Client: The target is a START-like domain-containing protein from Bacteroidales.

Target sequence: MNKKMLTIEYPIRNASISVLWNSVGTALGLSEWFADVVTVAGNEYTFAWDDNEQTAILIDKKPNSFIRFQWAEDMNATAFFEIKISKEAITRGITLVVTDFANPDEMDDLKLLWDKQINELKRKIGI

Starting minibinder: GMTPEDKKAFKAAKEAQKEFRKTRAEYLANTSKEEKERLFNEAAALGDFIQAYMIRARLKYLQ

Backbone model:
């Protein structure tokens, strides 16, 4: 079954691009809000939540811009998840743009999961 | 929620999918086109089950 794309925009107040990048673009930063434990071996990131683990492959990253992963279990190269820092040129507003993929049956839960994860990020960095 | 049976099925699915990924080139090189498609679809279905399970597990973790 072909997965569908989910894109979510989270307006961010009171944080710089560099603070956001430290949180989303590093294993240490991700371990503070995204997962309980983050272990890195080359381009393999293993995320743990209690006794559950899942390994993602780092596909690409650009400092202060985005980080993109693919879960190791995704058989087709089109699925990924990505966190991007976007800054509006005119308003200078900062937005975290999350892209992820799932089957239609999981879409509502996936969105709820990201809403909760981004709330954890905001709590950890004090915003 | 996630019963002992669900967790056992999840662990089995992870192991089976991991084994397919480790030996993928050999599997695909040594099988018919029809068998290649069947194996790929089976591995993809395991991946879908794993994703659904992990979304639920992560939501529970964040309660």
């Amino acid at each position: 079954m072909n997965k569908k794309m989910l894109t979510i925009e989270y307006p961010i107040r009171n944080a710089s691009i560099s603070v956001l990048w430290n949180s989303v673009g590093t294993a240490l930063g991700l371990s503070e809000w995204f997962a309980d434990v983050v272990t890195v071996a080359g381009n393999e990131y293993t995320f743990a939540w209690d006794d559950n683990e899942q390994t993602a492959i780092l596909i690409d990253k650009k400092p202060n811009s985005f980080i993109r992963f693919q879960w190791a279990e995704d058989m087709n190269a089109t699925a990924f998840f990505e966190i991007k820092i976007s800054k509006e040129a005119i308003t200078r507003g900062i937005t975290l743009v999350v892209t992820d993929f799932a089957n239609p049956d999981e879409m509502d839960d996936l969105k709820l999961l990201w809403d909760k994860q981004i709330n954890e990020l905001k709590r950890k960095i004090g915003i | 929620g996630m019963t002992p049976e669900d967790k056992k099925a999840f662990k089995a699915a992870k192991e089976a999918q991991k084994e397919f990924r480790k030996t993928r080139a050999e599997y695909l090189a040594n099988t018919s086109k029809e068998e290649k498609e069947r194996l790929f679809n089976e591995a993809a279905a395991l991946g879908d089950f794993i994703q659904a399970y992990m979304i639920r597990a992560r939501l529970k973790y964040l309660q």

Consultant: The structures and each mutation's effect are inferred from computed predictions, not measured.

Client: The first trial is Q17K/R24K/M54F/R58Q. On the target, binder Q17 contacts E73, R24 grazes M75, M54 meets W49, N52 and Q54, and R58 lies against F34, W49 and L113.

Consultant: The calculation strongly disfavors it, finding no reliable binding arrangement. No single mutation can be blamed, and the starting design remains the template.

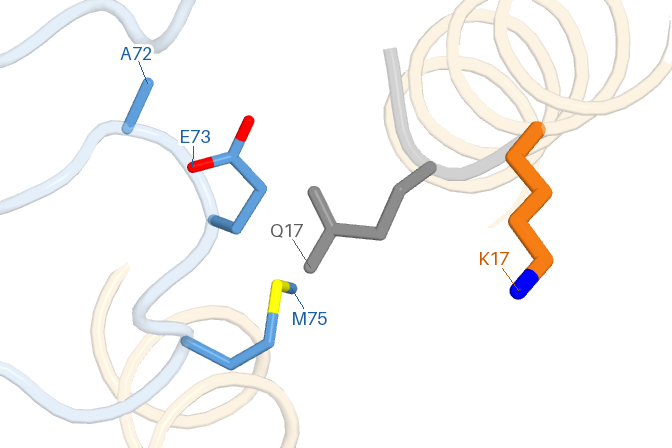
Q17K overlaid on the earlier pose near target A72, E73 and M75, with the old side chain gray, the new orange and the target blue. Here and below, any dashes link polar atoms that lie close in one sampled model; the discussion ignores those that don't recur across predictions.

Client: What about I55S? The isoleucine rests against target helix residues E106, D109, L110 and L113.

Consultant: This is favored and becomes the template. Serine makes no lasting contact, but the binder's first helix trades partners: F10 gains target D51 and N52, Q17 switches its hydrogen bond from target E73's backbone to E53's, and binder K7 and K14 lose their bonds. That rearrangement may explain the gain.

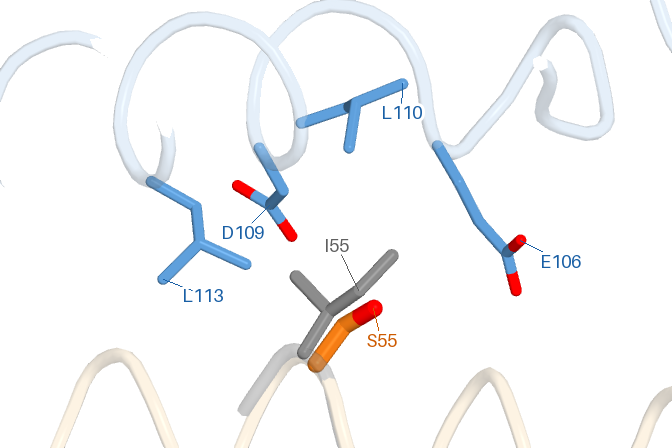
I55S beside target E106, D109, L110 and L113.

Client: And R58Q alone, in the second helix, facing target F34, W49 and L113?

Consultant: It is heavily disfavored, with no dependable placement. Glutamine is probably too short to cover that patch, and lacks the positive charge that suits aromatic rings.

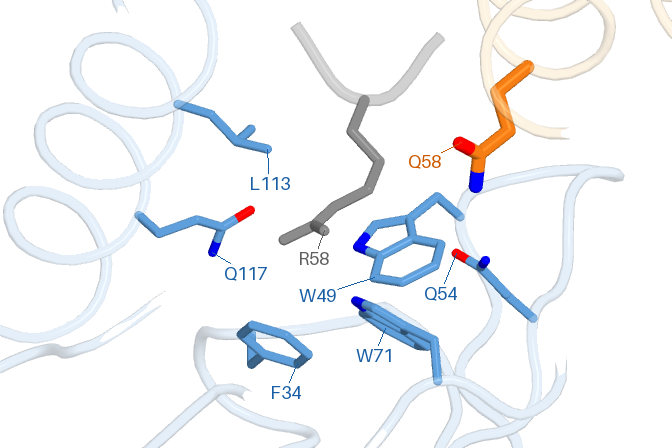
R58Q overlaid on the earlier pose near target F34, W49 and L113.

Client: Y53L replaces a tyrosine that touches and hydrogen-bonds to target N52.

Consultant: The calculation disfavors it. Leucine loses that contact, and neighboring interactions shift. The missing hydrogen bond may be only part of the cost.

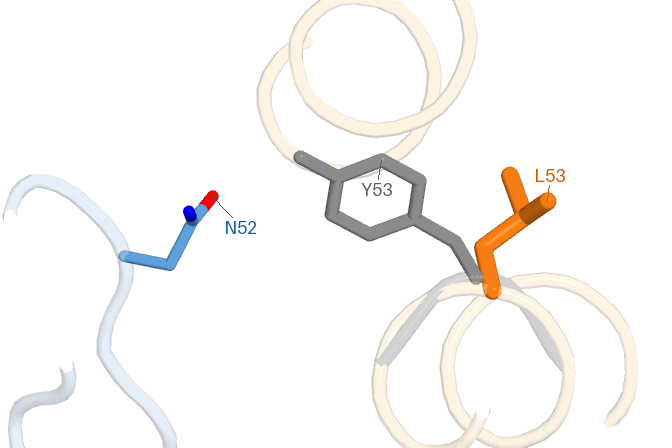
Y53L beside target N52.

Client: How does Y53N fare at that same contact?

Consultant: It comes out about even, so the template stays. Asparagine also loses target N52, and the binder sits differently, suggesting that this contact is dispensable in another pose.

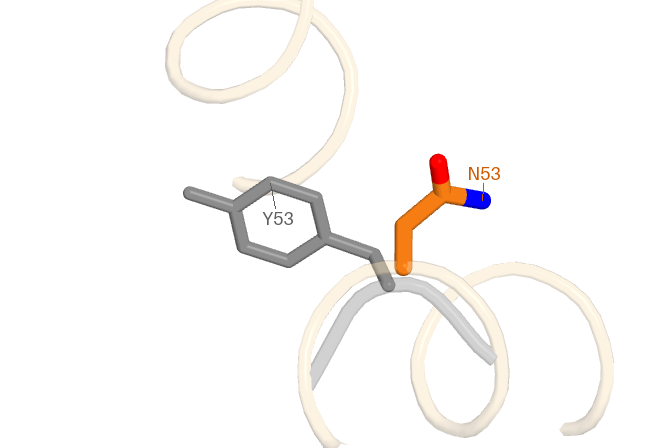
Y53N, with the old binder overlaid on the new pose.

Client: F20Y alters a first-helix ring lying on target loop residues A72, E73 and M75.

Consultant: The calculation is indifferent, and phenylalanine stays. Tyrosine keeps the packing and hydrogen-bonds to target A72's backbone, so the ring seems to matter more than the hydroxyl.

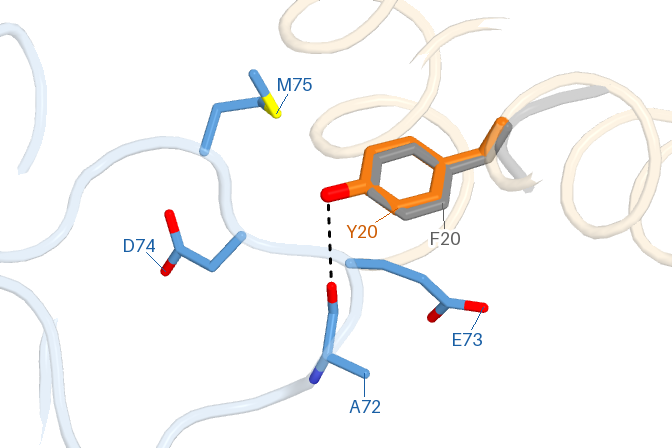
F20Y beside target A72, E73, D74 and M75.

Client: Consider F20Y/Q51T/A57T/L62Q. Besides that ring's loop contacts, binder Q51 meets target Q54 and W71, A57 grazes target N52, and L62 touches target K116 and Q117.

Consultant: The set is sharply disfavored and yields no trustworthy complex. Since F20Y alone is neutral, the other mutations, or the combination, are likely responsible.

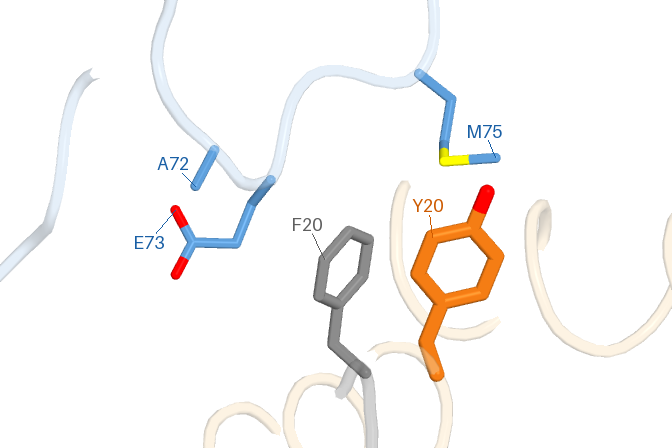
F20Y overlaid on the earlier pose near target A72, E73 and M75.

Client: Next is Q17H/A44F/R58W/L59R. The original residues contact, respectively, the target's E53 backbone, M75, the W49 patch, and D109, L112 and L113.

Consultant: The calculation strongly disfavors this and cannot place the binder reliably. Losing binder R58 could suffice, though these mutations are not separated here.

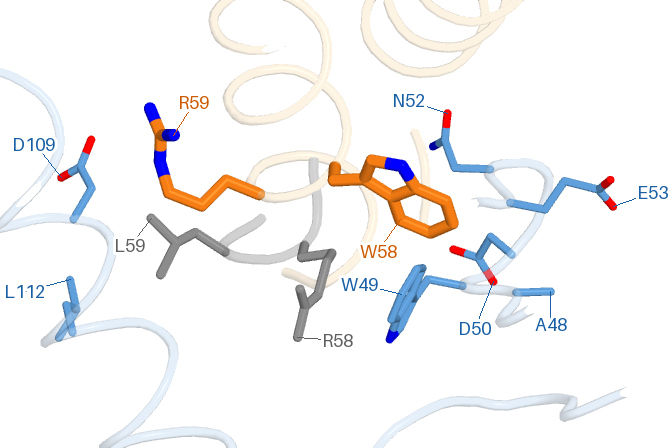
R58W/L59R overlaid on the earlier pose near target W49, D50, D109 and L112.

Client: What happens with I50E, where the second-helix isoleucine leans on target E73?

Consultant: It is disfavored by a wide margin, leaving the pose uncertain. One glutamate beside another plausibly replaces packing with charge repulsion.

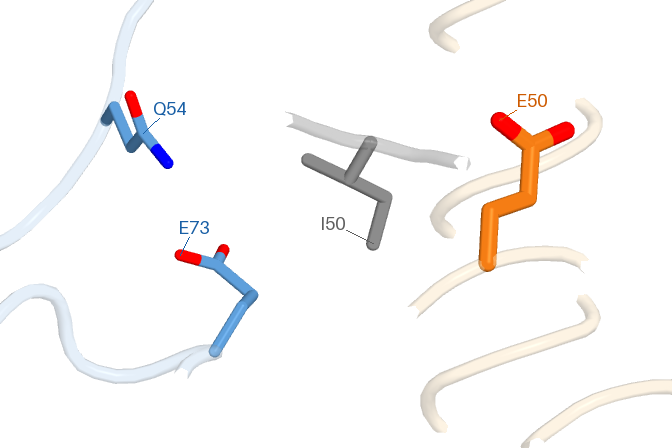
I50E overlaid on the earlier pose near target Q54 and E73.

Client: F20M puts a flexible chain where the ring meets target A72, E73 and M75.

Consultant: That is disfavored. Methionine holds no steady contact, suggesting that this loop is better matched by a broad, rigid ring.

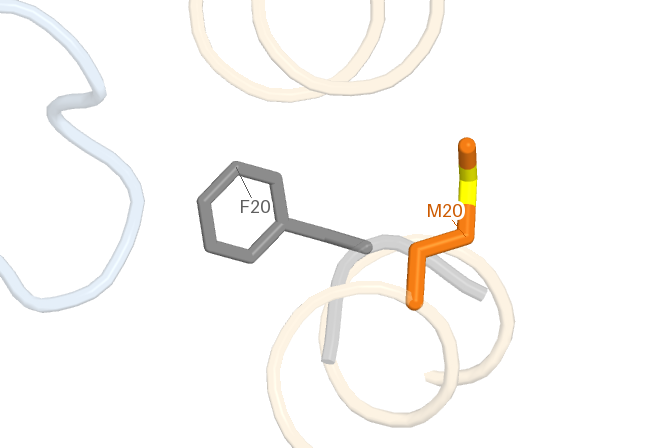
F20M, with the old binder overlaid on the new pose.

Client: And K14S/Q17H/F20L/Y61W? Binder K14 grazes target E53, Q17 bonds to its backbone, F20 covers the M75 loop, and Y61 meets target D36, W49 and D50.

Consultant: Together they are strongly disfavored, without a credible binding mode. Changing two aromatic contacts may be the cause, but their shares are unknown.

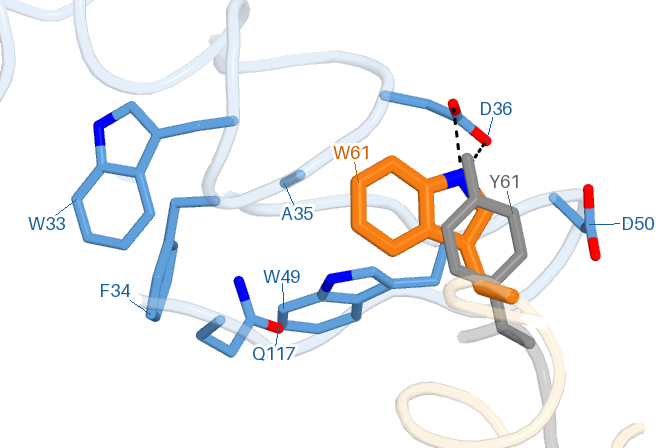
Y61W near target F34, D36, W49 and D50.

Client: M54K changes the second-helix methionine nestled against target W49, N52 and Q54.

Consultant: The calculation disfavors it heavily. Lysine keeps target Q54 and bonds to E53's backbone, but leaves W49 and N52. The new bond apparently cannot repay the lost packing.

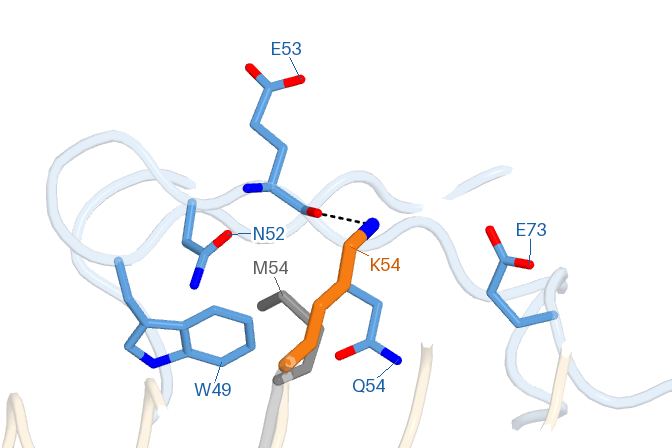
M54K among target W49, N52, E53 and Q54.

Client: What of T31K, in a binder loop with no regular target contact?

Consultant: It is disfavored. Lysine also makes none, while binder F10, Q17 and Q51 each lose an interaction. Local contacts do not explain why.

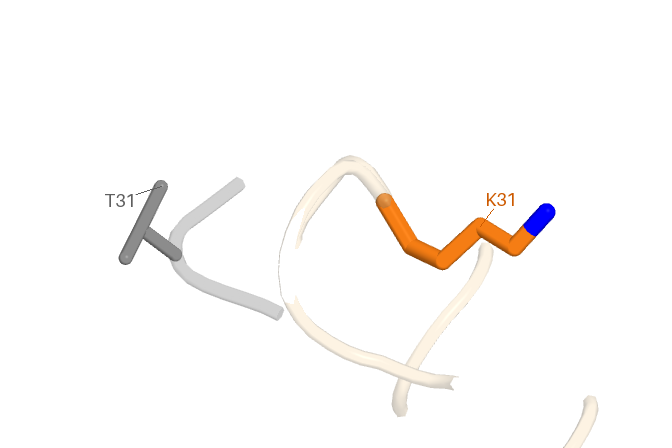
T31K, with the old binder overlaid on the new pose.

Client: A52G removes a second-helix methyl group that just brushes target E106.

Consultant: It is neither favored nor disfavored, so alanine stays. Glycine still brushes target E106, and binder R58 loses target F34 without evident cost. The methyl seems to contribute little.

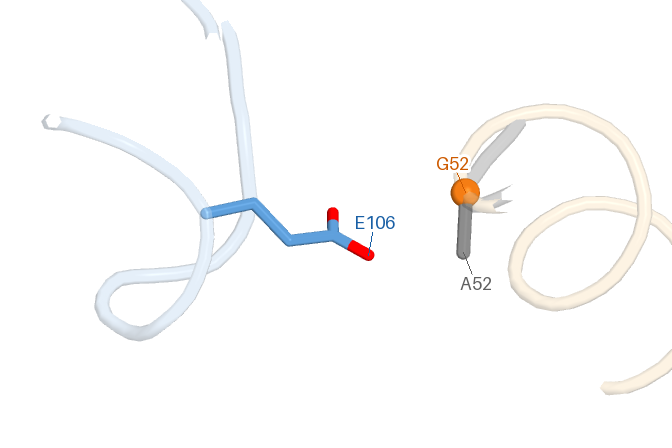
A52G beside target E106.

Client: How about R58A, at the arginine spanning target F34, W49 and L113?

Consultant: The calculation strongly disfavors it, and no convincing complex emerges. As with glutamine, the likely problem is lost reach and charge.

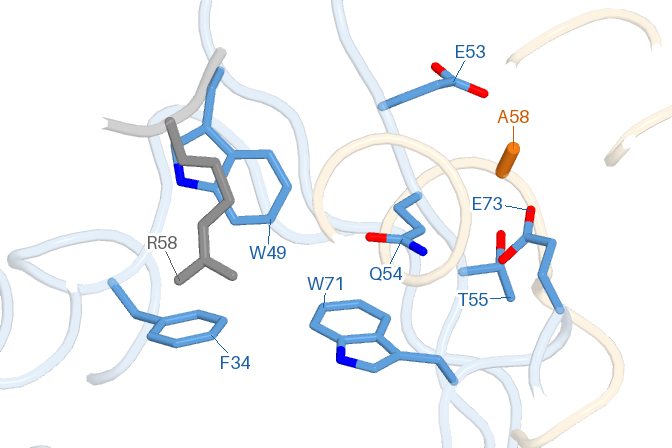
R58A overlaid on the earlier pose near target F34, W49 and W71.

Client: Y61K replaces the second-helix tyrosine that hydrogen-bonds to target D36 and lies against W49 and D50.

Consultant: It is sharply disfavored, although lysine forms salt bridges with target D36 and D50 and still touches W49. First-helix contacts also shift. Complementary charge is apparently no substitute for tyrosine's shape.

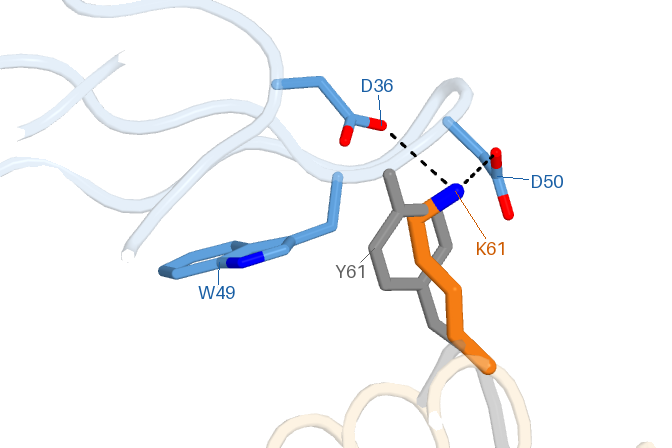
Y61K beside target D36, W49 and D50.

Client: Take F10K/F20W/I50V/Y61F. On the target, the original residues respectively touch D51 and N52, the M75 loop, E73, and D36, W49 and D50.

Consultant: This combination is heavily disfavored, with no reliable pose. It removes a ring and a hydroxyl and resizes other contacts, any of which might contribute.

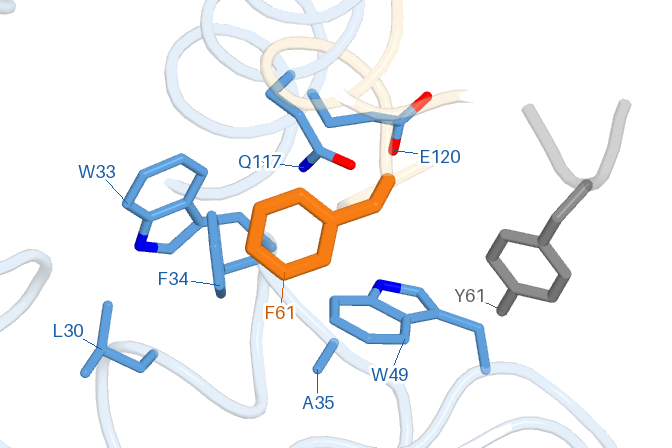
Y61F overlaid on the earlier pose near target W33, F34 and W49.

Client: Then M2R/N30S/F40Y/S55I. Binder loop residues M2 and N30 have no steady partner, nor does S55, while second-helix F40 touches target M75.

Consultant: The calculation favors it, making it the template. Binder R2 forms salt bridges with target D50 and D51, Y40 adds a hydrogen bond to target M75's backbone, and I55 regains its helix packing. Binder D48 and Q51 also engage target K3. Credit cannot be assigned, especially as removing I55 is favored in the starting design.

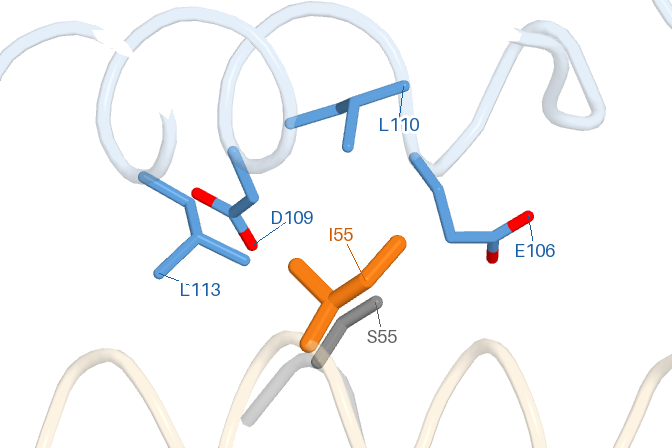
S55I beside target E106, D109, L110 and L113.

Client: And R2K, at the arginine now paired with target D50 and D51?

Consultant: The calculation has no real preference, so arginine stays. Lysine only skims those aspartates, suggesting that the salt bridges are not essential.

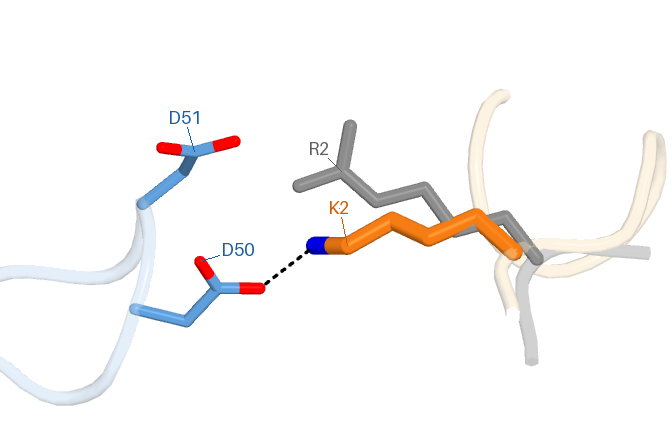
R2K beside target D50 and D51.

Client: Which design is best overall?

Consultant: The one carrying M2R/N30S/F40Y, with I55 restored. It is strongly favored over the start, and its predicted interface is confident.

Final sequence: GRTPEDKKAFKAAKEAQKEFRKTRAEYLASTSKEEKERLYNEAAALGDFIQAYMIRARLKYLQ

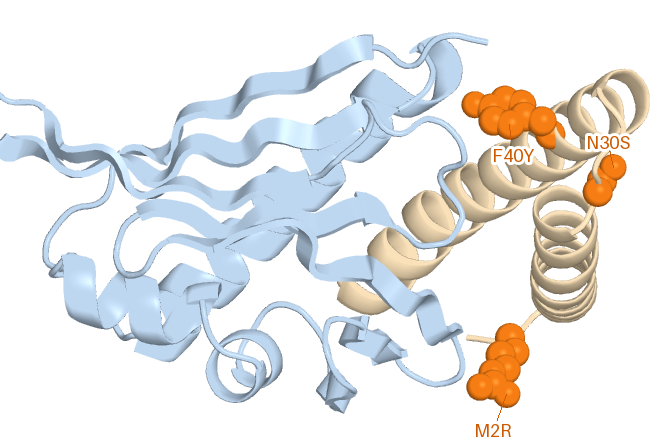
The final complex, with the target pale blue, the binder pale orange and side chains differing from the start as orange spheres.

Client: What does this target want from a binder?

Consultant: The predictions favor surrounding target W49 with the binder's second helix: uncharged M54, long, cationic R58 and aromatic Y61. The target's A72 to M75 loop suits nonpolar binder I50 and phenylalanine or tyrosine at 20. Binder Y40 and I55 belong to the best combination, without proven individual benefit, while positions 2 and 52 tolerate conservative changes.

Avoid shortening binder R58, or introducing glutamate at 50 or lysine at 54 or 61; F20M, Y53L and T31K carry smaller penalties. Around target W49, the predictions favor preserving packing over trading it for new polar bonds.